# Editing a minibinder against a DUF2892 domain-containing protein

How do you grip a surface that is greasy in one place and charged right beside it? Hydrophobic side chains favor burial, while acids and exposed backbone need polar partners to replace the water they give up. That is the problem posed by our target, a DUF2892 domain-containing protein from Eubacteriales.

Here is the target sequence, which may be one domain of the protein: MRFCLPATSIKVWLNTDQEVNDVVFETIISNIRYYAKKSRDEIIQRQLILDEEWDIDRVIETGTGAIVILGALLTWLTKNKSWALLSGIGGAFLLKHALYGWSPLLSCIRGEGVRTQTEIMAEKTLLEVLKEDPDYLTEDRIRDIVLSII

And here is our starting minibinder, 81 residues long: GLQRHIRIHKEQREKVAEVVDDPELAQQFIDEVREEAKEEGIDDDELDYMIDAAEERLKKGDEAKLYWVLGKAKTRLIMLQ

This is the structural model for those sequences.
Amino acid sequence: MRFCLPATSIKVWLNTDQEVNDVVFETIISNIRYYAKKSRDEIIQRQLILDEEWDIDRVIETGTGAIVILGALLTWLTKNKSWALLSGIGGAFLLKHALYGWSPLLSCIRGEGVRTQTEIMAEKTLLEVLKEDPDYLTEDRIRDIVLSII
Amino acid sequence: GLQRHIRIHKEQREKVAEVVDDPELAQQFIDEVREEAKEEGIDDDELDYMIDAAEERLKKGDEAKLYWVLGKAKTRLIMLQ
Repeated sequence: MRFCLPATSIKVWLNTDQEVNDVVFETIISNIRYYAKKSRDEIIQRQLILDEEWDIDRVIETGTGAIVILGALLTWLTKNKSWALLSGIGGAFLLKHALYGWSPLLSCIRGEGVRTQTEIMAEKTLLEVLKEDPDYLTEDRIRDIVLSII
Repeated sequence: GLQRHIRIHKEQREKVAEVVDDPELAQQFIDEVREEAKEEGIDDDELDYMIDAAEERLKKGDEAKLYWVLGKAKTRLIMLQ
């Protein structure tokens, strides 16, 4: 068996309510319209900000990692083995996200506007196209590019 | 590379759009993708996942996700050949 698992971004998009996905999509379109009026330097600064944006995988990894550590620490400090269950729950959520692209936390985190790596990459790619040919990007072309990348 | 991928995915999404609201035709499209992958000897976990996901979304009546994921599945099949 090869260790080649399907990308979590595809799984996340499929498991996110379409209304939330639509908000993410319209936000990308709105951002591209905004930066179409901006200088090349301003577009580059936006791309640098996007390089630092946490994707959904990083947010979930950090959150579940913190939960696992907290469970272990509370078990040790309180001498109450029941806190180890908290670590187990954190580990299970992480594993379910990694394998199936869904966890009980997904809806809340996506609803707060946290994007997948491919959604962030789509905006970065559109900004790159915008720097090369500002008049190329119609709304239809933006939609085609986003749908292909995500 | 990327421009070719965008063009192919758009083309496949347009083909899927013709069948997405008829469950029998959509299932036939899914079956054809699955059979073509088998005939070409393609063993790809991501393709298998997308085909299965398309079938699940067809059962749920989720046309938007079916439109997108089935288009991606066919595109990936084409790119793997």

All the structures and binding effects we discuss are computed, and would take experiments to confirm.

At the outset, binder helix 1 lies against target residues D144 to S148. Helix 3 meets the target's P6 to L14, and helix 4 spans both regions, reaching as far as its Q18. Each round edits the running best and is compared with it.

## Round 1: A64K

We begin with A64K in binder helix 4, and the modelled interaction gets stronger. Alanine only rests against the target's Q18. Lysine keeps that contact and reaches the target's D22 to form a salt bridge, the likely source of the gain. This becomes the running best.

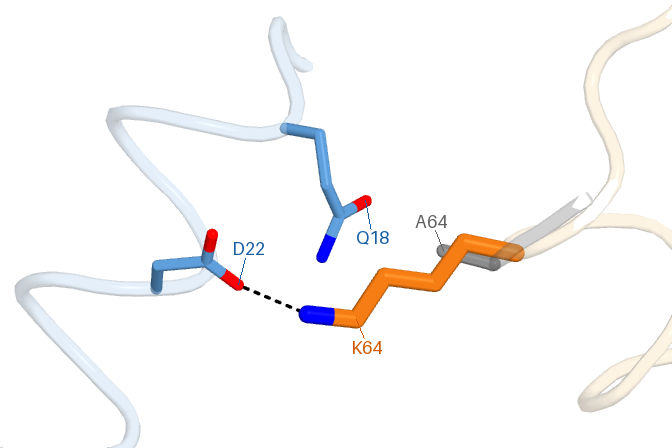
A64K beside target Q18 and D22, with the old side chain gray, the new one orange and the target's residues blue. In every panel, a dashed line is a polar contact in that particular model; some don't hold up in repeat predictions, and the text doesn't count them.

## Round 2: I6V/K72H

Next comes I6V/K72H, and predicted affinity is higher. In helix 1, the shorter valine stays against target D144 and I145 but lets go of S148. In helix 4, lysine hydrogen-bonds to the target backbone at S148; histidine bonds to it at L147 and lays its ring against S148. We cannot divide the credit, and both edits go forward.

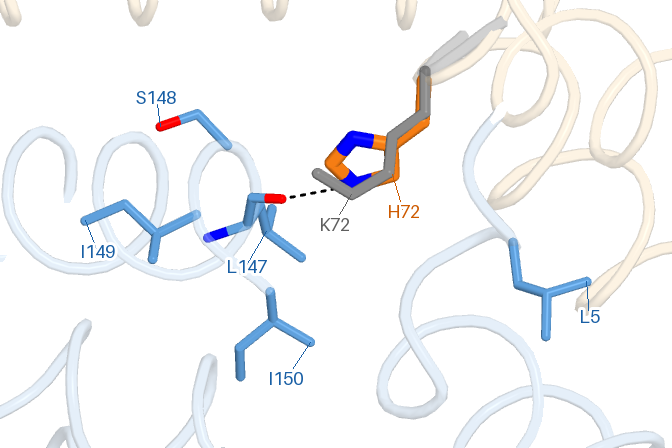
K72H with target residues L147 to I150.

## Round 3: K64M

K64M gives a far poorer predicted binder. The variant cannot be placed reliably on the target, so we have no new contacts to read. Methionine is long and flexible like lysine, but uncharged, which suggests that pairing with target D22 matters more than reach. We keep lysine.

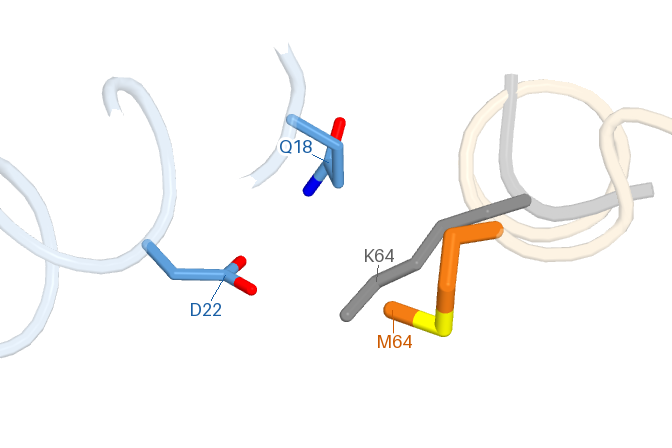
Position 64 in K64M, with target Q18 and D22.

## Round 4: D45L/W68H

With D45L/W68H, the modelled interaction gets stronger. In helix 3, an aspartate with no lasting contact becomes a leucine that grazes target C4, L5 and P6. In helix 4, tryptophan lies against target I10, W13, L14 and I150. Histidine retains only W13 and I150, but adds a hydrogen bond to the I150 backbone. A compact polar ring may suit this spot, though neither edit is tested alone. Both join the running best.

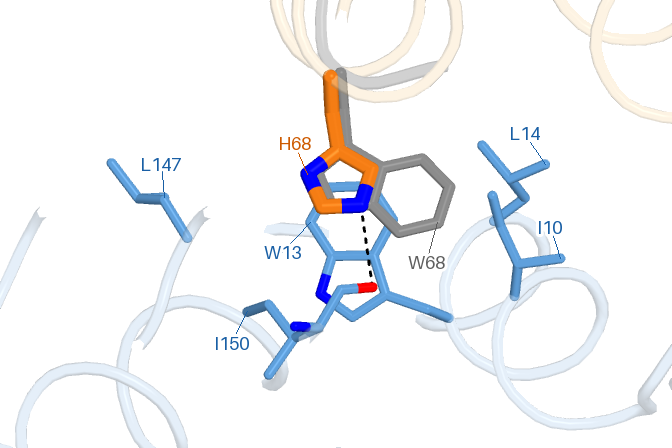
W68H among target I10, W13, L14, L147 and I150.

## Round 5: Y49R

Y49R, in helix 3, is predicted to weaken binding. Tyrosine covers target I10, K11 and L14. Arginine sits instead along the target's L5 to A7 and hydrogen-bonds to T8, while binder M50 loses target I10. The new polar contact apparently cannot repay the lost hydrophobic packing, and tyrosine stays.

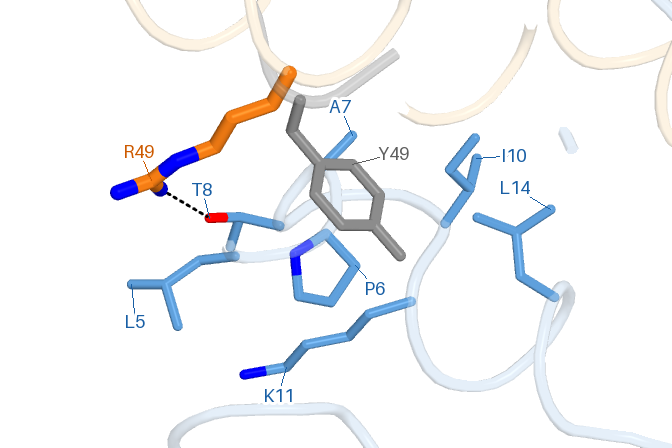
Y49R with target L5 to T8, I10, K11 and L14.

## Round 6: K65I

For K65I, in helix 4, predicted affinity is much lower. Lysine does two jobs here: it lies along target W13, L14 and Q18, and it hydrogen-bonds to the backbone of L14 and T16. Isoleucine still touches W13 and Q18, but its side chain cannot donate a hydrogen bond. Binder Y49 also leaves its patch, so lysine may help seat the wider interface. We retain it.

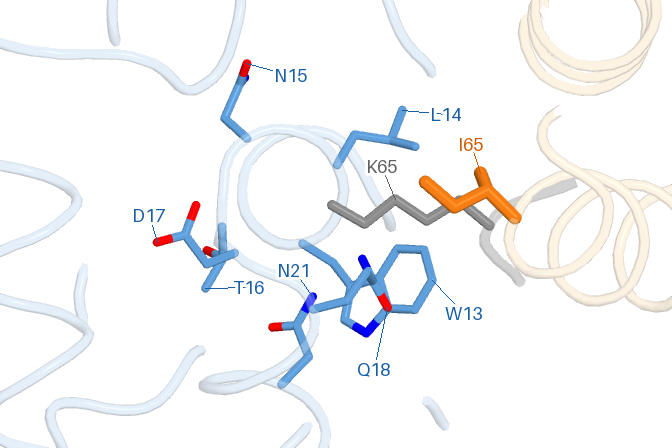
K65I beside the target stretch from W13 to Q18.

## Round 7: A53F

A53F, in helix 3, makes the modelled interaction much weaker. Alanine just brushes target L14, and phenylalanine presses against it, which sounds attractive. But binder R57 and V69 lose their hold on L14, and binder M50 loses target I10. The ring probably crowds an occupied space, so alanine remains.

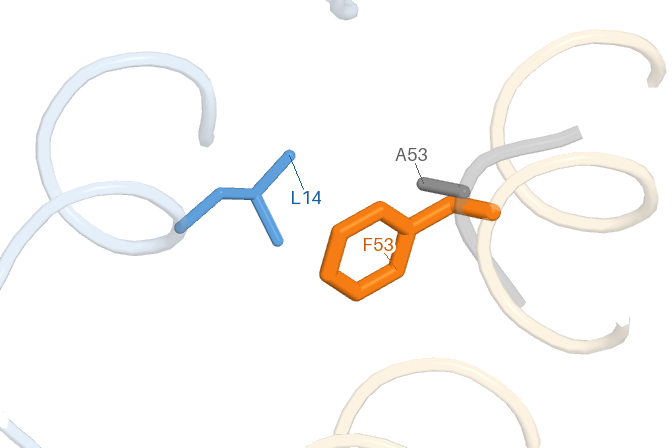
A53F next to target L14.

## Round 8: E46F

The E46F variant, also in helix 3, is a poorer predicted binder. Glutamate touches target P6 and accepts a hydrogen bond from the A7 backbone. Phenylalanine finds no stable partner. This loop seems to favor a polar acceptor, and we keep glutamate.

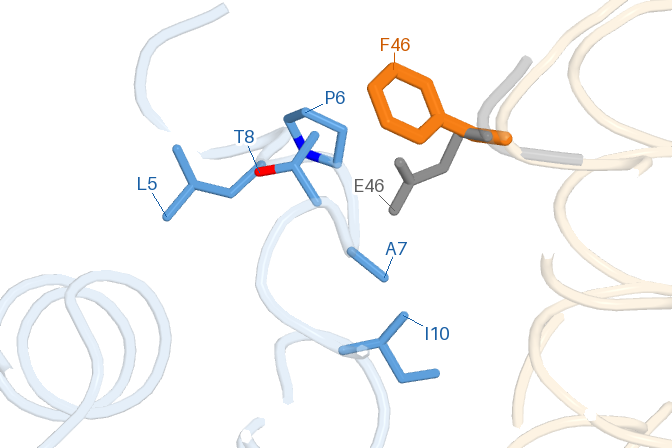
E46F by target L5 to T8 and I10.

## Round 9: R13K/K64S

R13K/K64S is predicted to weaken binding sharply. In helix 1, arginine pairs with target D144 and leans on L147; lysine merely skims L147. Serine at binder position 64 loses the salt bridge to target D22 and hardly reaches Q18. That echoes round 3, but either edit could contribute, and neither is kept.

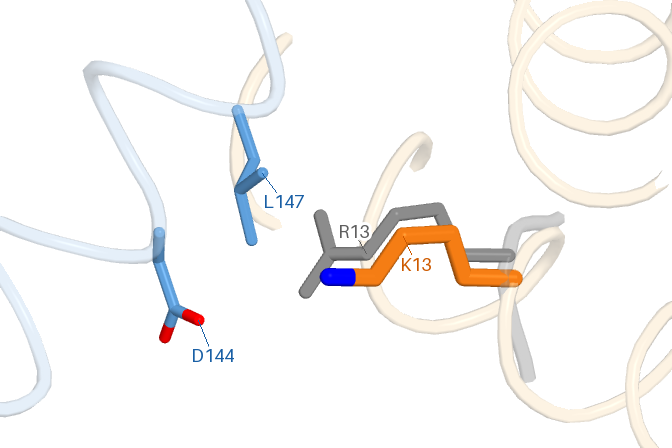
R13K with target D144 and L147.

## Round 10: A26V/H68K

With A26V/H68K, predicted affinity falls a long way. Binder position 26, in helix 2, has no steady contact before or after. Lysine at 68 reproduces histidine's contacts with target W13 and I150, including the backbone bond. Binder H5, Y49 and M50 lose some packing, but the edited residues' own contacts do not explain the drop. We discard both.

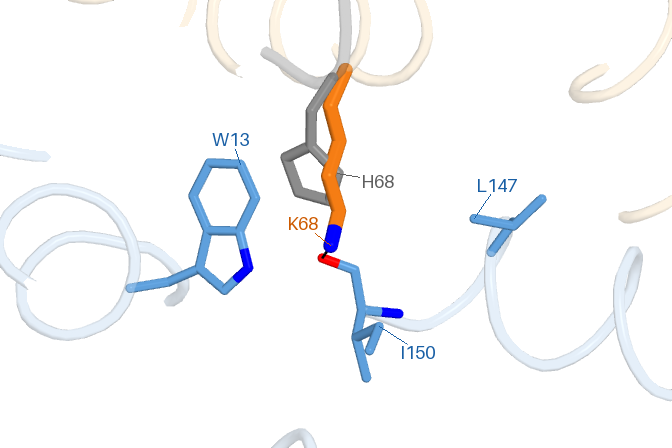
H68K with target W13, L147 and I150.

## Round 11: Y49N/K65Q

The pair Y49N/K65Q yields a much poorer predicted binder. Asparagine trades target I10, K11 and L14 for L5 to A7, much as arginine did. Glutamine keeps target W13 and L14, including the L14 backbone bond, but loses T16 and Q18. Both changes plausibly hurt, and the running best stands.

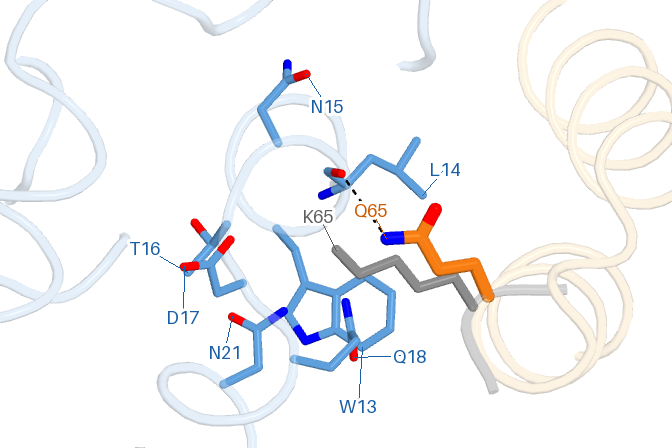
K65Q alongside target W13 to Q18.

## Round 12: R13I

R13I leaves predicted affinity about the same. Arginine's salt bridge to target D144 and its contact with L147 both vanish, and isoleucine replaces neither. Perhaps binder K10, which also pairs with D144, is enough. Not every salt bridge is essential, then, and suspicion in round 9 shifts toward K64S. With no gain, arginine stays.

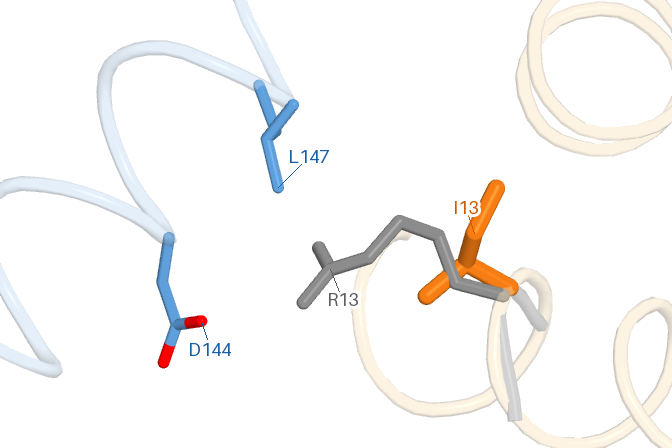
R13I near target D144 and L147.

## Round 13: L45D/R57Q

After L45D/R57Q, both in helix 3, the modelled interaction is essentially unchanged. Aspartate gives up leucine's faint touch on target C4 to P6. Glutamine loses arginine's hydrogen bond to the target's L14 backbone and only grazes that residue. Unless the effects cancel, neither contact carries much, hinting that W68H mattered more in round 4. We adopt neither edit.

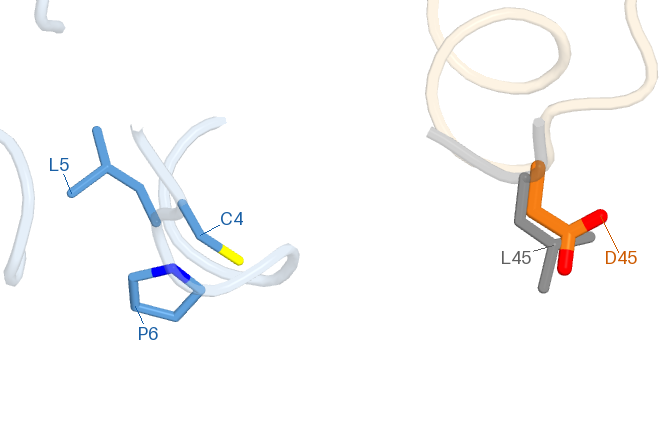
L45D with target C4, L5 and P6.

## Round 14: V6A

V6A, in helix 1, makes little difference to predicted binding. Alanine keeps target I145 and drops D144, while binder L2 and Q3 pick up packing that may compensate. Valine remains in the running best.

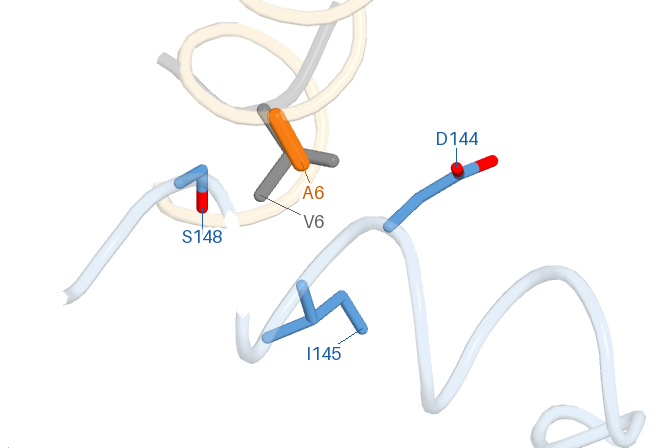
V6A beside target D144, I145 and S148.

## Round 15: Y49R/K64L

Combining Y49R/K64L makes the modelled interaction far weaker. Arginine again leaves target I10, K11 and L14 for P6 to T8. Leucine touches target Q18 but cannot pair with D22. The drop is larger than for Y49R alone, consistent with a cost for removing the charge at binder position 64. Both are set aside.

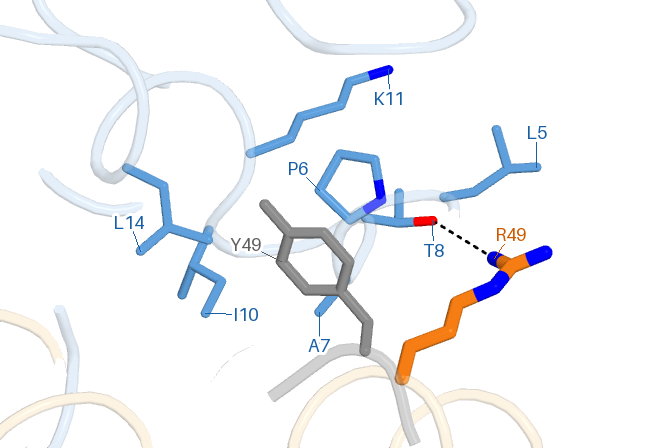
Y49R shown with target P6 to T8, I10, K11 and L14.

## Round 16: Q3L/K65D

Predicted affinity is far lower for Q3L/K65D. In helix 1, leucine firms up glutamine's slight contact with target Y136. Aspartate at binder position 65 touches target L14 and hydrogen-bonds to Q18, but loses W13 and lysine's backbone bonds. A carboxylate cannot donate to backbone carbonyls, making K65D the likelier cause, although it is not isolated. Neither goes forward.

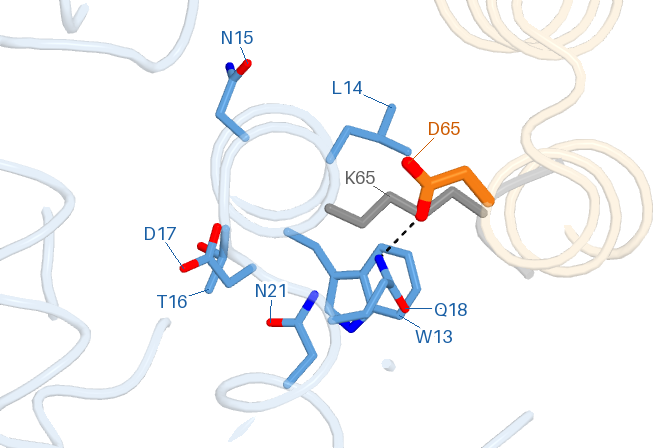
K65D with target residues W13 to Q18.

## Round 17: V6T

V6T is about as good a predicted binder as the running best. Threonine, shaped like valine, keeps target D144 and I145 and adds contact and a hydrogen bond with S148. That bond may only repay the cost of taking a hydroxyl out of water. We stay with valine.

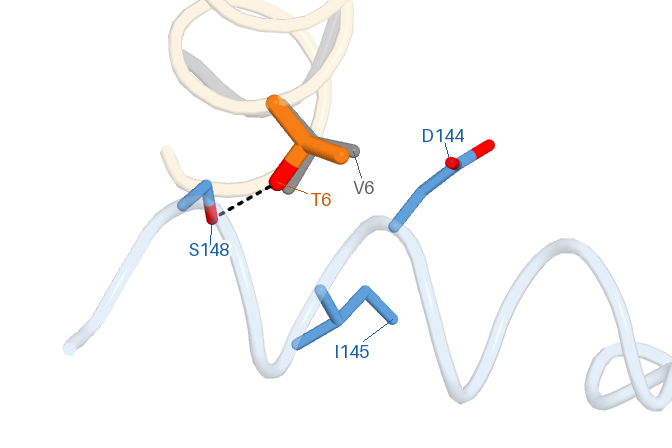
V6T with target D144, I145 and S148.

## Round 18: K65R/V69E

K65R/V69E, both in helix 4, is predicted to weaken binding greatly. No trustworthy bound arrangement emerges, so any explanation is tentative. Arginine keeps the charge but may not fit lysine's place by the target's L14 and T16 backbone. Glutamate puts a charge where valine meets the target's hydrophobic L14. We keep neither.

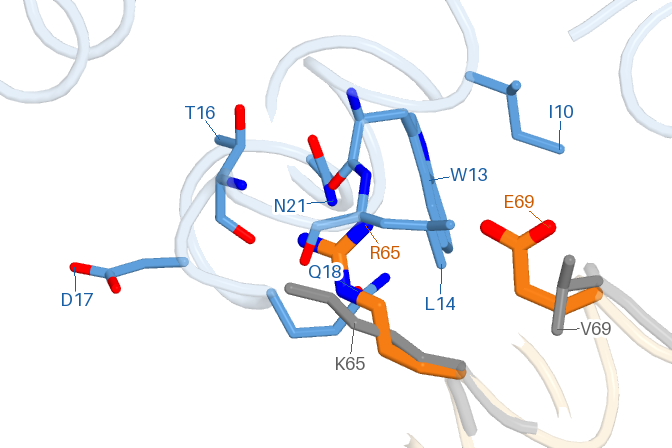
K65R/V69E laid onto the earlier design's pose, with target I10, W13, L14 and T16 to Q18.

## What this target wants

The best design overall comes from round 4 and carries I6V/D45L/A64K/W68H/K72H: GLQRHVRIHKEQREKVAEVVDDPELAQQFIDEVREEAKEEGIDDLELDYMIDAAEERLKKGDEKKLYHVLGHAKTRLIMLQ

It is a far better predicted binder than the start, and its interface is modelled with confidence.

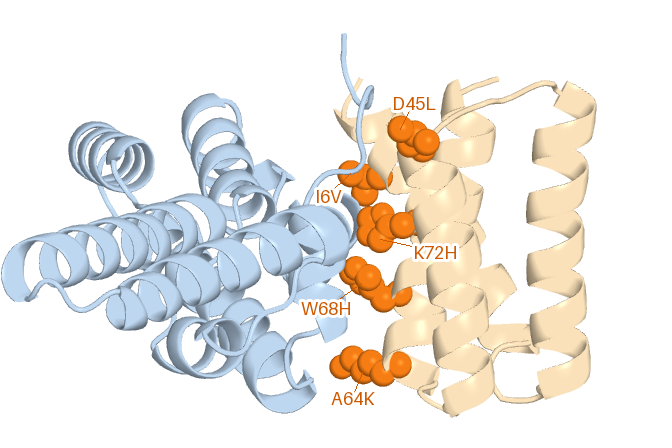
The whole final complex, with the target pale blue, the binder pale orange and side chains that differ from the start as orange spheres.

So what do the predictions favor? Above all, lysines at binder positions 64 and 65: the first to pair with target D22, the second to lie along W13 and L14 and bond to the backbone. In helix 3, they favor an aromatic side chain at 49 over target I10 and L14, a small one at 53, and an acceptor at 46 for the target's A7 backbone. Histidines at binder positions 68 and 72 suit the target's L147 to I150, though that evidence comes from paired edits. Binder positions 6 and 13 look tolerant, as perhaps do 45 and 57.

The predictions argue against removing either lysine, swapping binder Y49 for a flexible polar side chain, or forcing bulk in beside target L14. On this mixed surface, they favor hydrophobic cover that fits, with polar groups placed where they can reach a partner.